An antibody Fv against the molybdopterin synthase sulfur carrier subunit

Target, from Panagrolaimidae: MTFEVHILLFGSARELAGNDRIKINVKPQTTTAEIVHEISEKYPILKEIAPHCVLAVGERYRHHHERLFLESSTEIALIPPISGG

Starting Fv: VH: QVQLQESGAELVRPGASVKLSCKASGYTFTSSYANWVKQRPGQGLEWIGNINEYYDDTNYNQKFKDKATLTVDKSSNTAYIQLSSPTSEDSAVYYCTRLYKLIEYWGQGTTLTVSA VL: DIQLTQSPALMSASPGEKVTMTCSASSSIDSIYWYQQKPRSSPKPWIYLSSKLASGVPARFSGSGSGTSYSLTISSMEAEDAATYYCQQRKSSPPTFGGGTKLELK

Modelled complex:
Amino acid sequence: MTFEVHILLFGSARELAGNDRIKINVKPQTTTAEIVHEISEKYPILKEIAPHCVLAVGERYRHHHERLFLESSTEIALIPPISGG
Amino acid sequence: QVQLQESGAELVRPGASVKLSCKASGYTFTSSYANWVKQRPGQGLEWIGNINEYYDDTNYNQKFKDKATLTVDKSSNTAYIQLSSPTSEDSAVYYCTRLYKLIEYWGQGTTLTVSA
Amino acid sequence: DIQLTQSPALMSASPGEKVTMTCSASSSIDSIYWYQQKPRSSPKPWIYLSSKLASGVPARFSGSGSGTSYSLTISSMEAEDAATYYCQQRKSSPPTFGGGTKLELK
Repeated sequence: MTFEVHILLFGSARELAGNDRIKINVKPQTTTAEIVHEISEKYPILKEIAPHCVLAVGERYRHHHERLFLESSTEIALIPPISGG
Repeated sequence: QVQLQESGAELVRPGASVKLSCKASGYTFTSSYANWVKQRPGQGLEWIGNINEYYDDTNYNQKFKDKATLTVDKSSNTAYIQLSSPTSEDSAVYYCTRLYKLIEYWGQGTTLTVSA
Repeated sequence: DIQLTQSPALMSASPGEKVTMTCSASSSIDSIYWYQQKPRSSPKPWIYLSSKLASGVPARFSGSGSGTSYSLTISSMEAEDAATYYCQQRKSSPPTFGGGTKLELK
């Protein structure tokens, strides 16, 4: 069973995607790695940057491969590393 | 190269629905979001919303959700904005924009005049 | 909605003069975008991600700032720089624009 969530995009991820958010389908029980993979598969323009971004889920930054329990109201953000250029 | 060509100026009577268009050329896919921006004469800019049919994703500024309807014709790479029940408040220049591979493109603008 | 306040609304500068204009956000944002608009023309992307120059923008332009306070600077005014400049935020939907700073040649 999957449901749609929006991933809020910041910085270079927002600029590459061309929007401040994207839609992906997720399972209620998943991992940060699976979310990054789904983003990379559905939005190829983000494939190079997404593995280097930090996910924030429920207002907490999450570790790579962390297990997550999602609801349709859960806020998810893809935050690229700060870069001087 | 990449160009956004908007439809010509429109003069409409109040209440007469109007549909403006924006054709993108110079790249092979319509994967970018098409944005619409309103500028009233001598005033600032307001984002209306955007659409990407490739990703089945349409987003509206809440202020415009009952005024504007955004659509895309994928085969012609053309985005549309339809304004329902126009009033004098809708008289403005309407821009389409697309952000593709970090480059932001703007159309030349379509002037809409709603007669009194 | 995040409100952007640009200051000053109107300013003049002589050729060679340093120009600085500001854009203040009602709450913290991650970056600012700047546009240049001349009469009867569409806005042109000028500065993106706070400090990066769009293609074709002269090196005399720079952008800086963080949080709620951002600025656009012209190191040495040229006649072609006379225009209206808008800032935009894209952190919170809807994206919003400032009211503009009109820069005139003195």

The site centres on target residues Phe10 to Asn19, where a helix displays oppositely charged Arg14 and Glu15, and extends to Lys23 and Tyr43. Numbering runs sequentially along each chain. All structures are computed, and changes in binding reflect a model's assessment of each interface rather than measurements. Each candidate is built on the best design so far, the template.

The first substitution is light-chain p.Tyr33Arg. The tyrosine hydrogen-bonds to target Arg14 and Glu15 and rests against the latter. Relative to the template, the change strengthens the predicted association and is kept. Arginine forms a salt bridge with Glu15, displacing light-chain Arg90 from that role, and probably complements the carboxylate better than a neutral hydroxyl does.

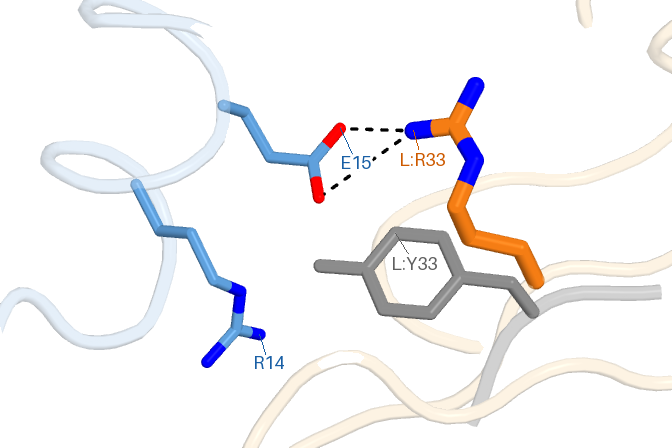
Light-chain p.Tyr33Arg beside target Arg14 and Glu15, with the old side chain gray, the new one orange and target residues blue. Only one of the repeated predictions is pictured each time, with dashes for its possible hydrogen bonds; the discussion ignores those that don't recur across predictions.

Heavy-chain p.Leu99Asn replaces a leucine lying against target Glu15 and Gly18. This probably leaves the Fv binding more tightly, and it is carried forward. The asparagine only grazes the target, but the pose shifts: heavy-chain Thr30 and Ser31 gain hydrogen bonds to the backbone of target Ile45 and Lys42, while some contacts elsewhere lapse. The benefit may come from this reseating.

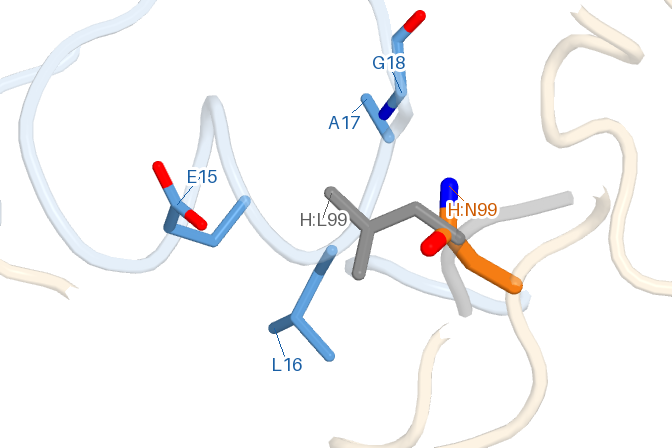
Heavy-chain p.Leu99Asn near target Glu15 to Gly18, with the old binder laid onto the new pose.

Heavy-chain p.Ser31Thr alters the serine that now bonds to the target's Lys42 backbone and touches Tyr43. Set against the template, its predicted binding is superior, so it is adopted. Threonine gives up the hydrogen bond but contacts both Tyr43 and Pro44. Its extra methyl group plausibly suits these two rings.

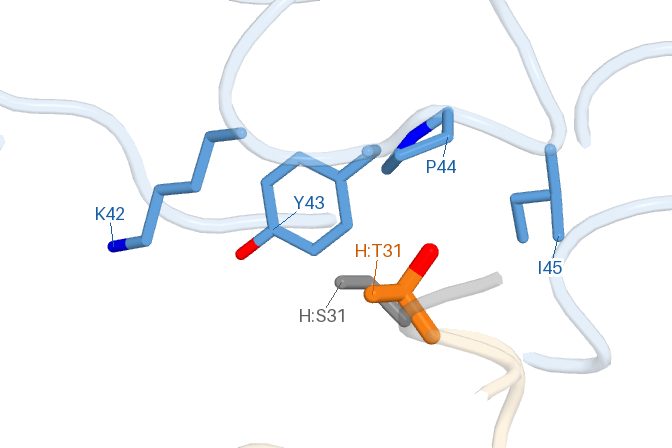
Heavy-chain p.Ser31Thr beside target Lys42 to Ile45.

Heavy-chain p.Tyr33Phe and p.Tyr55Asp come together. Tyr33 shares a backbone hydrogen bond with target Ala17 and touches Gly18 and Asn19; Tyr55 lies against target Lys42 and Tyr43, bonding to the Lys42 backbone. This sequence is predicted to bind far more loosely and is dropped. Phe33 touches target Asn19 and Ile22 but loses the Ala17 bond, while Asp55 trades aromatic packing for a salt bridge with Lys42. Either loss could be responsible.

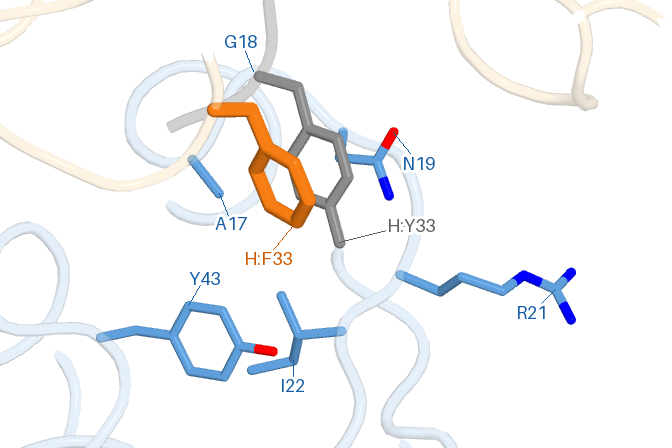
Heavy-chain p.Tyr33Phe near target Ala17 to Asn19, Arg21, Ile22 and Tyr43.

Light-chain p.Arg90Asn removes an arginine that leans on target Arg14 and has regained its salt bridge with Glu15. The modelled association is essentially unaltered, and the template stays. Asparagine keeps only the Arg14 contact. The bridge may be dispensable because light-chain Arg33 already pairs with Glu15.

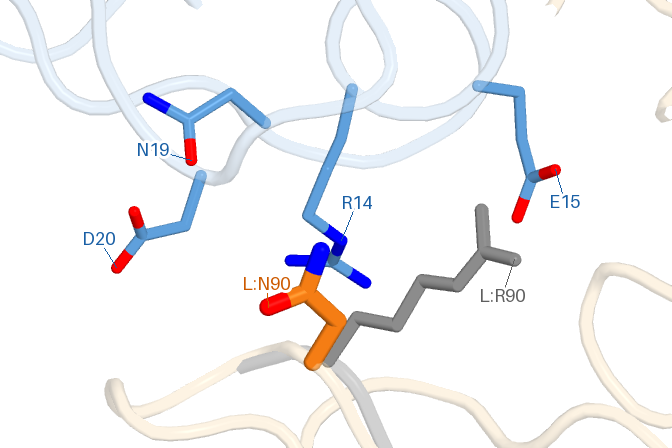
Light-chain p.Arg90Asn near target Arg14, Glu15, Asn19 and Asp20.

Heavy-chain p.Asp57Glu lengthens a side chain salt-bridged to target Lys23. It probably leaves the Fv binding much less tightly and is discarded. Glutamate still touches Lys23, but the bridge disappears, as do heavy-chain contacts with target Ala17 and Pro44. With charge conserved, the extra methylene likely spoils the geometry.

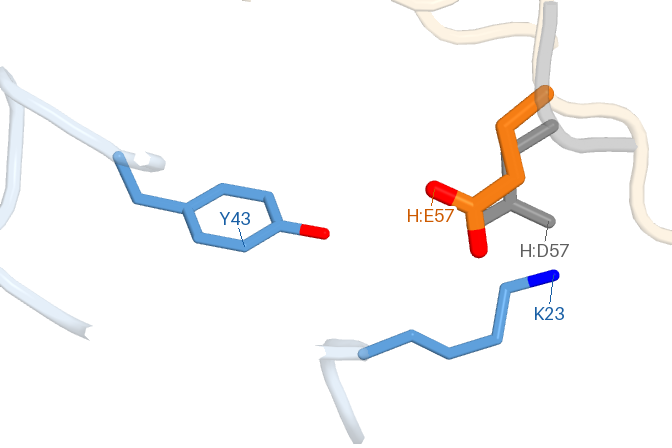
Heavy-chain p.Asp57Glu near target Lys23 and Tyr43.

Heavy-chain p.Leu102Ser replaces a leucine nestled against target Leu16. Its computed binding is inferior to the template's, so leucine stays. Serine hardly reaches Leu16, and a small polar group presumably cannot replace that hydrophobic contact.

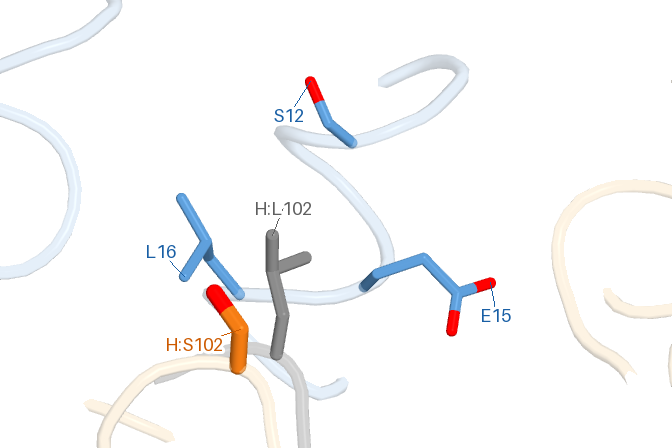
Heavy-chain p.Leu102Ser near target Ser12, Glu15 and Leu16.

Heavy-chain p.Thr31Ser and p.Leu102Gly change the residues covering target Tyr43 and Pro44, and Leu16, respectively. The sequence is expected to bind far more loosely and is set aside. Ser31 recovers the bond to target Lys42 but loses Pro44, Gly102 scarcely touches anything, and heavy-chain contacts with target Ala17 vanish. Both substitutions remove nonpolar surface, so both may contribute.

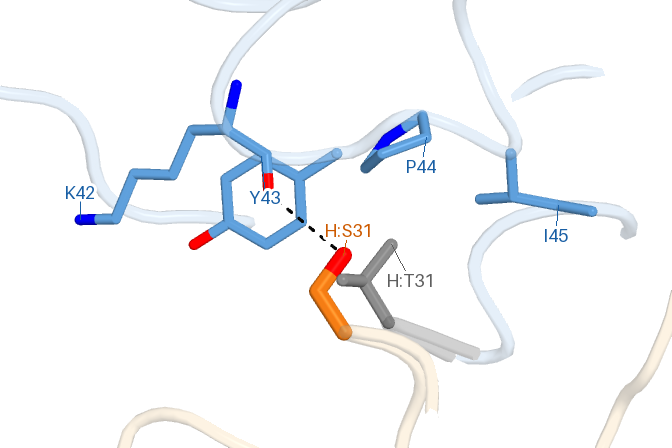
Heavy-chain p.Thr31Ser beside target Lys42 to Ile45.

Heavy-chain p.Asn50Phe is paired with light-chain p.Ser93Asp. Asn50 hydrogen-bonds to target Asn19, while Ser93 just brushes target Asp20. The pair greatly weakens the predicted association and is rejected. No reliable pose emerges, so there are no contacts to interpret; a bulky ring at a polar site and an acid near Asp20 are both suspects.

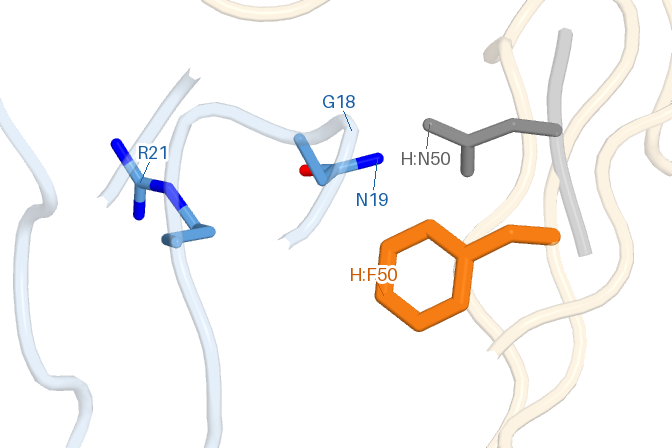
Heavy-chain p.Asn50Phe near target Gly18, Asn19 and Arg21.

Heavy-chain p.Leu102Ile accompanies light-chain p.Arg33Trp. The leucine contacts target Leu16, and the arginine pairs with target Glu15. Together they probably leave binding far weaker, and neither is kept. The pose is again uncertain. Tryptophan cannot form a salt bridge, but isoleucine's different branching could also matter.

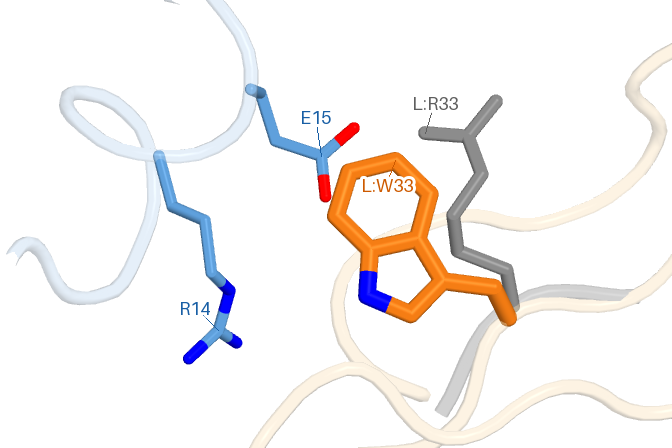
Light-chain p.Arg33Trp near target Arg14 and Glu15, with the variant laid onto the earlier design's pose.

Light-chain p.Arg90Asn returns with light-chain p.Pro95Tyr. Arg90 contacts target Arg14 and Glu15, whereas Pro95 has no consistent partner. Predicted binding is superior, and this candidate becomes the template. Asn90 now hydrogen-bonds to both Arg14 and Glu15, while Tyr95 bonds to target Asn19 and Asp20 and lies against the latter. Since p.Arg90Asn alone is neutral, the gain likely comes from the tyrosine's reach, possibly in cooperation with Asn90.

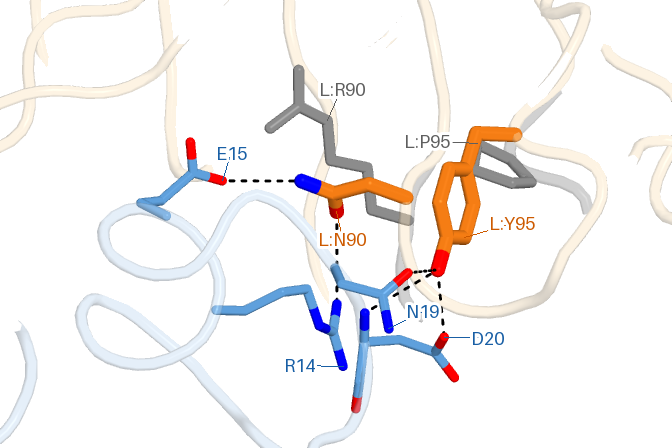
Light-chain p.Arg90Asn and p.Pro95Tyr beside target Arg14, Glu15, Asn19 and Asp20.

Light-chain p.Asn90Glu puts an acid in place of the amide linking target Arg14 and Glu15. The sequence is modelled to bind more loosely, so asparagine stays. Glutamate has a backbone hydrogen bond with Arg14 but brings its charge close to Glu15, suggesting repulsion. Heavy-chain Asp57 also loses its salt bridge.

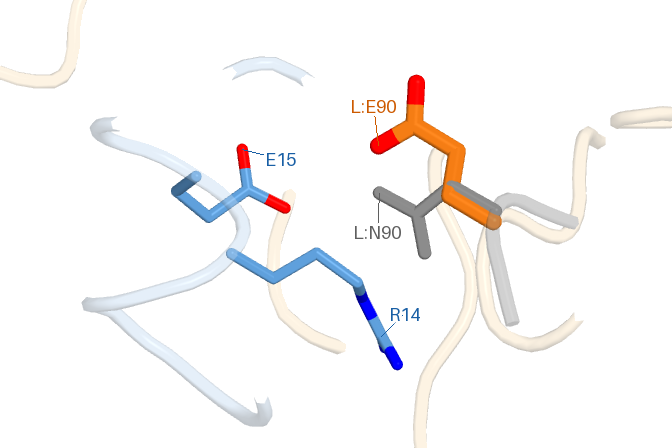
Light-chain p.Asn90Glu beside target Arg14 and Glu15.

Heavy-chain p.Thr31Asn comes with light-chain p.Tyr48Leu. Thr31 covers target Tyr43 and Pro44, and the framework residue Tyr48 touches target Glu15. The pair weakens the predicted association and is dropped. Leu48 still touches Glu15. Asn31, like serine, bonds to the Lys42 backbone and misses Pro44, while heavy-chain Tyr55 loses its Lys42 bond and Tyr43 contact. This hints at position 31 without isolating it.

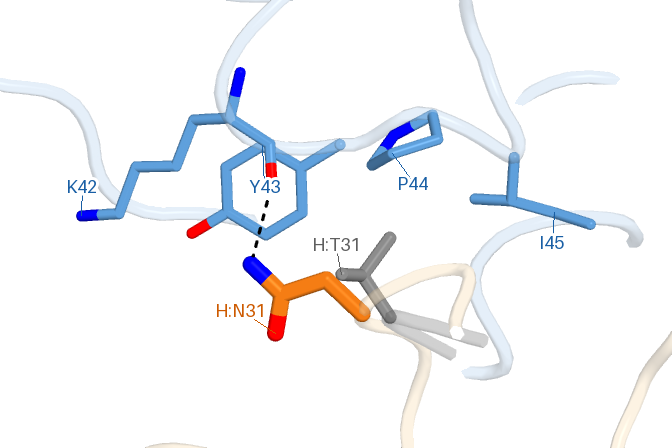
Heavy-chain p.Thr31Asn beside target Lys42 to Ile45.

Heavy-chain p.Asn99Asp alters an asparagine that by now hydrogen-bonds to the backbone of target Glu15. It probably leaves the Fv binding about as tightly, and the template stands. Aspartate rests on target Gly18 instead, and hydrogen bonds lost and gained elsewhere may roughly cancel.

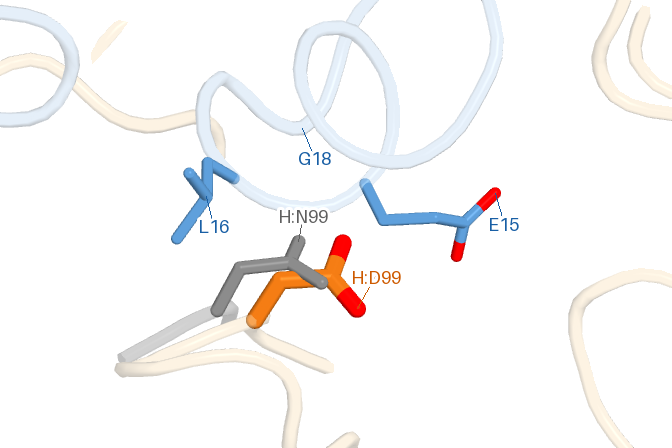
Heavy-chain p.Asn99Asp near target Glu15, Leu16 and Gly18.

Heavy-chain p.Tyr33Phe is combined with light-chain p.Lys91Arg. Tyr33 bonds to target Ala17 and touches Asn19; Lys91 only skims target Arg14 and Asp20. Computed binding is practically indistinguishable from the template's, which is retained. Phe33 preserves both contacts, while Arg91 meets Arg14 despite their like charges, and heavy-chain Asp57 loses its bridge. The hydroxyl seems dispensable here, casting suspicion on p.Tyr55Asp in the earlier pair, although that template differs.

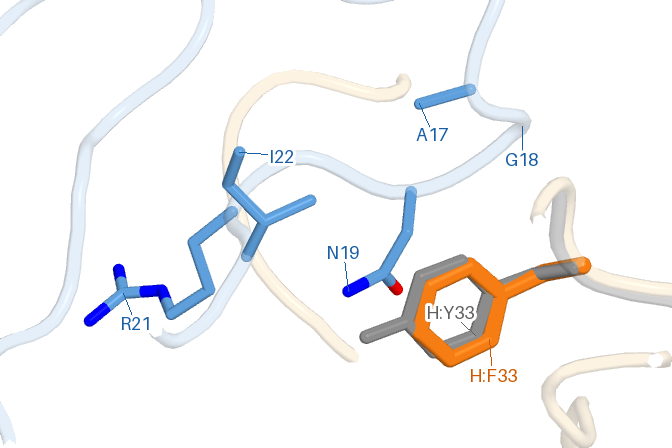
Heavy-chain p.Tyr33Phe near target Ala17 to Asn19, Arg21 and Ile22.

Heavy-chain p.Asn50Ile joins light-chain p.Leu49Ile. Asn50 hydrogen-bonds to target Asn19 and the Gly18 backbone; Leu49 rests on target Gly11 and Glu15. The sequence is predicted to bind far more loosely and is rejected. Ile49 keeps the leucine's contacts, but Ile50 touches its partners without bonding, and heavy-chain Tyr33 loses its Ala17 bond. The missing amide is the likelier cause, though it is not tested alone.

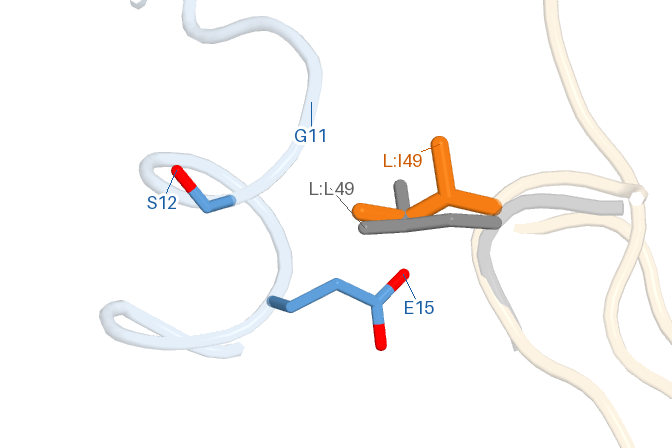
Light-chain p.Leu49Ile near target Gly11, Ser12 and Glu15.

The best design carries heavy-chain p.Ser31Thr and p.Leu99Asn with light-chain p.Tyr33Arg, p.Arg90Asn and p.Pro95Tyr. Its interface is confidently modelled, and its predicted binding is far better than the starting Fv's.

Final Fv: VH: QVQLQESGAELVRPGASVKLSCKASGYTFTTSYANWVKQRPGQGLEWIGNINEYYDDTNYNQKFKDKATLTVDKSSNTAYIQLSSPTSEDSAVYYCTRNYKLIEYWGQGTTLTVSA VL: DIQLTQSPALMSASPGEKVTMTCSASSSIDSIRWYQQKPRSSPKPWIYLSSKLASGVPARFSGSGSGTSYSLTISSMEAEDAATYYCQQNKSSPYTFGGGTKLELK

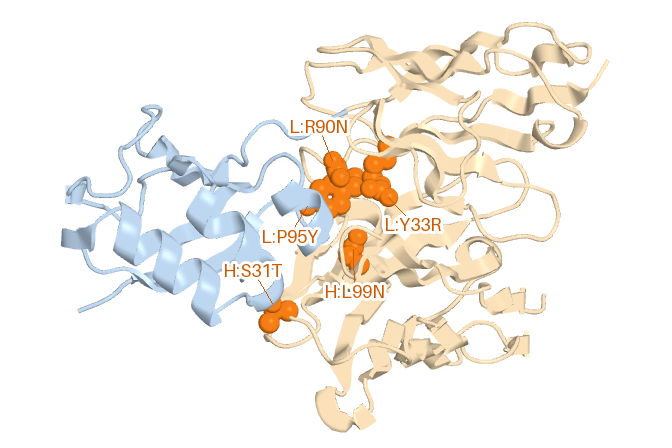
The final complex, with the target pale blue, the binder pale orange and side chains that differ from the start as orange spheres.

Around target Arg14 and Glu15, the predictions favor charge complementarity from light-chain Asp30 and Arg33, with a neutral amide at light-chain 90. Along target Ala17 to Asp20, they favor hydrogen bonding from heavy-chain Asn50 and light-chain Tyr95, supported by an aromatic residue at heavy-chain 33 and a small polar one at heavy-chain 99. Target Leu16 is best served by heavy-chain Leu102, Lys23 by the short acid of heavy-chain Asp57, and the Lys42 to Pro44 patch by heavy-chain Thr31 and Tyr55. They disfavor an acid at light-chain 90, a longer acid at heavy-chain 57 and small residues at heavy-chain 102. On evidence from paired substitutions only, they also discourage hydrophobic residues at heavy-chain 50 and the loss of heavy-chain Tyr55 or light-chain Arg33.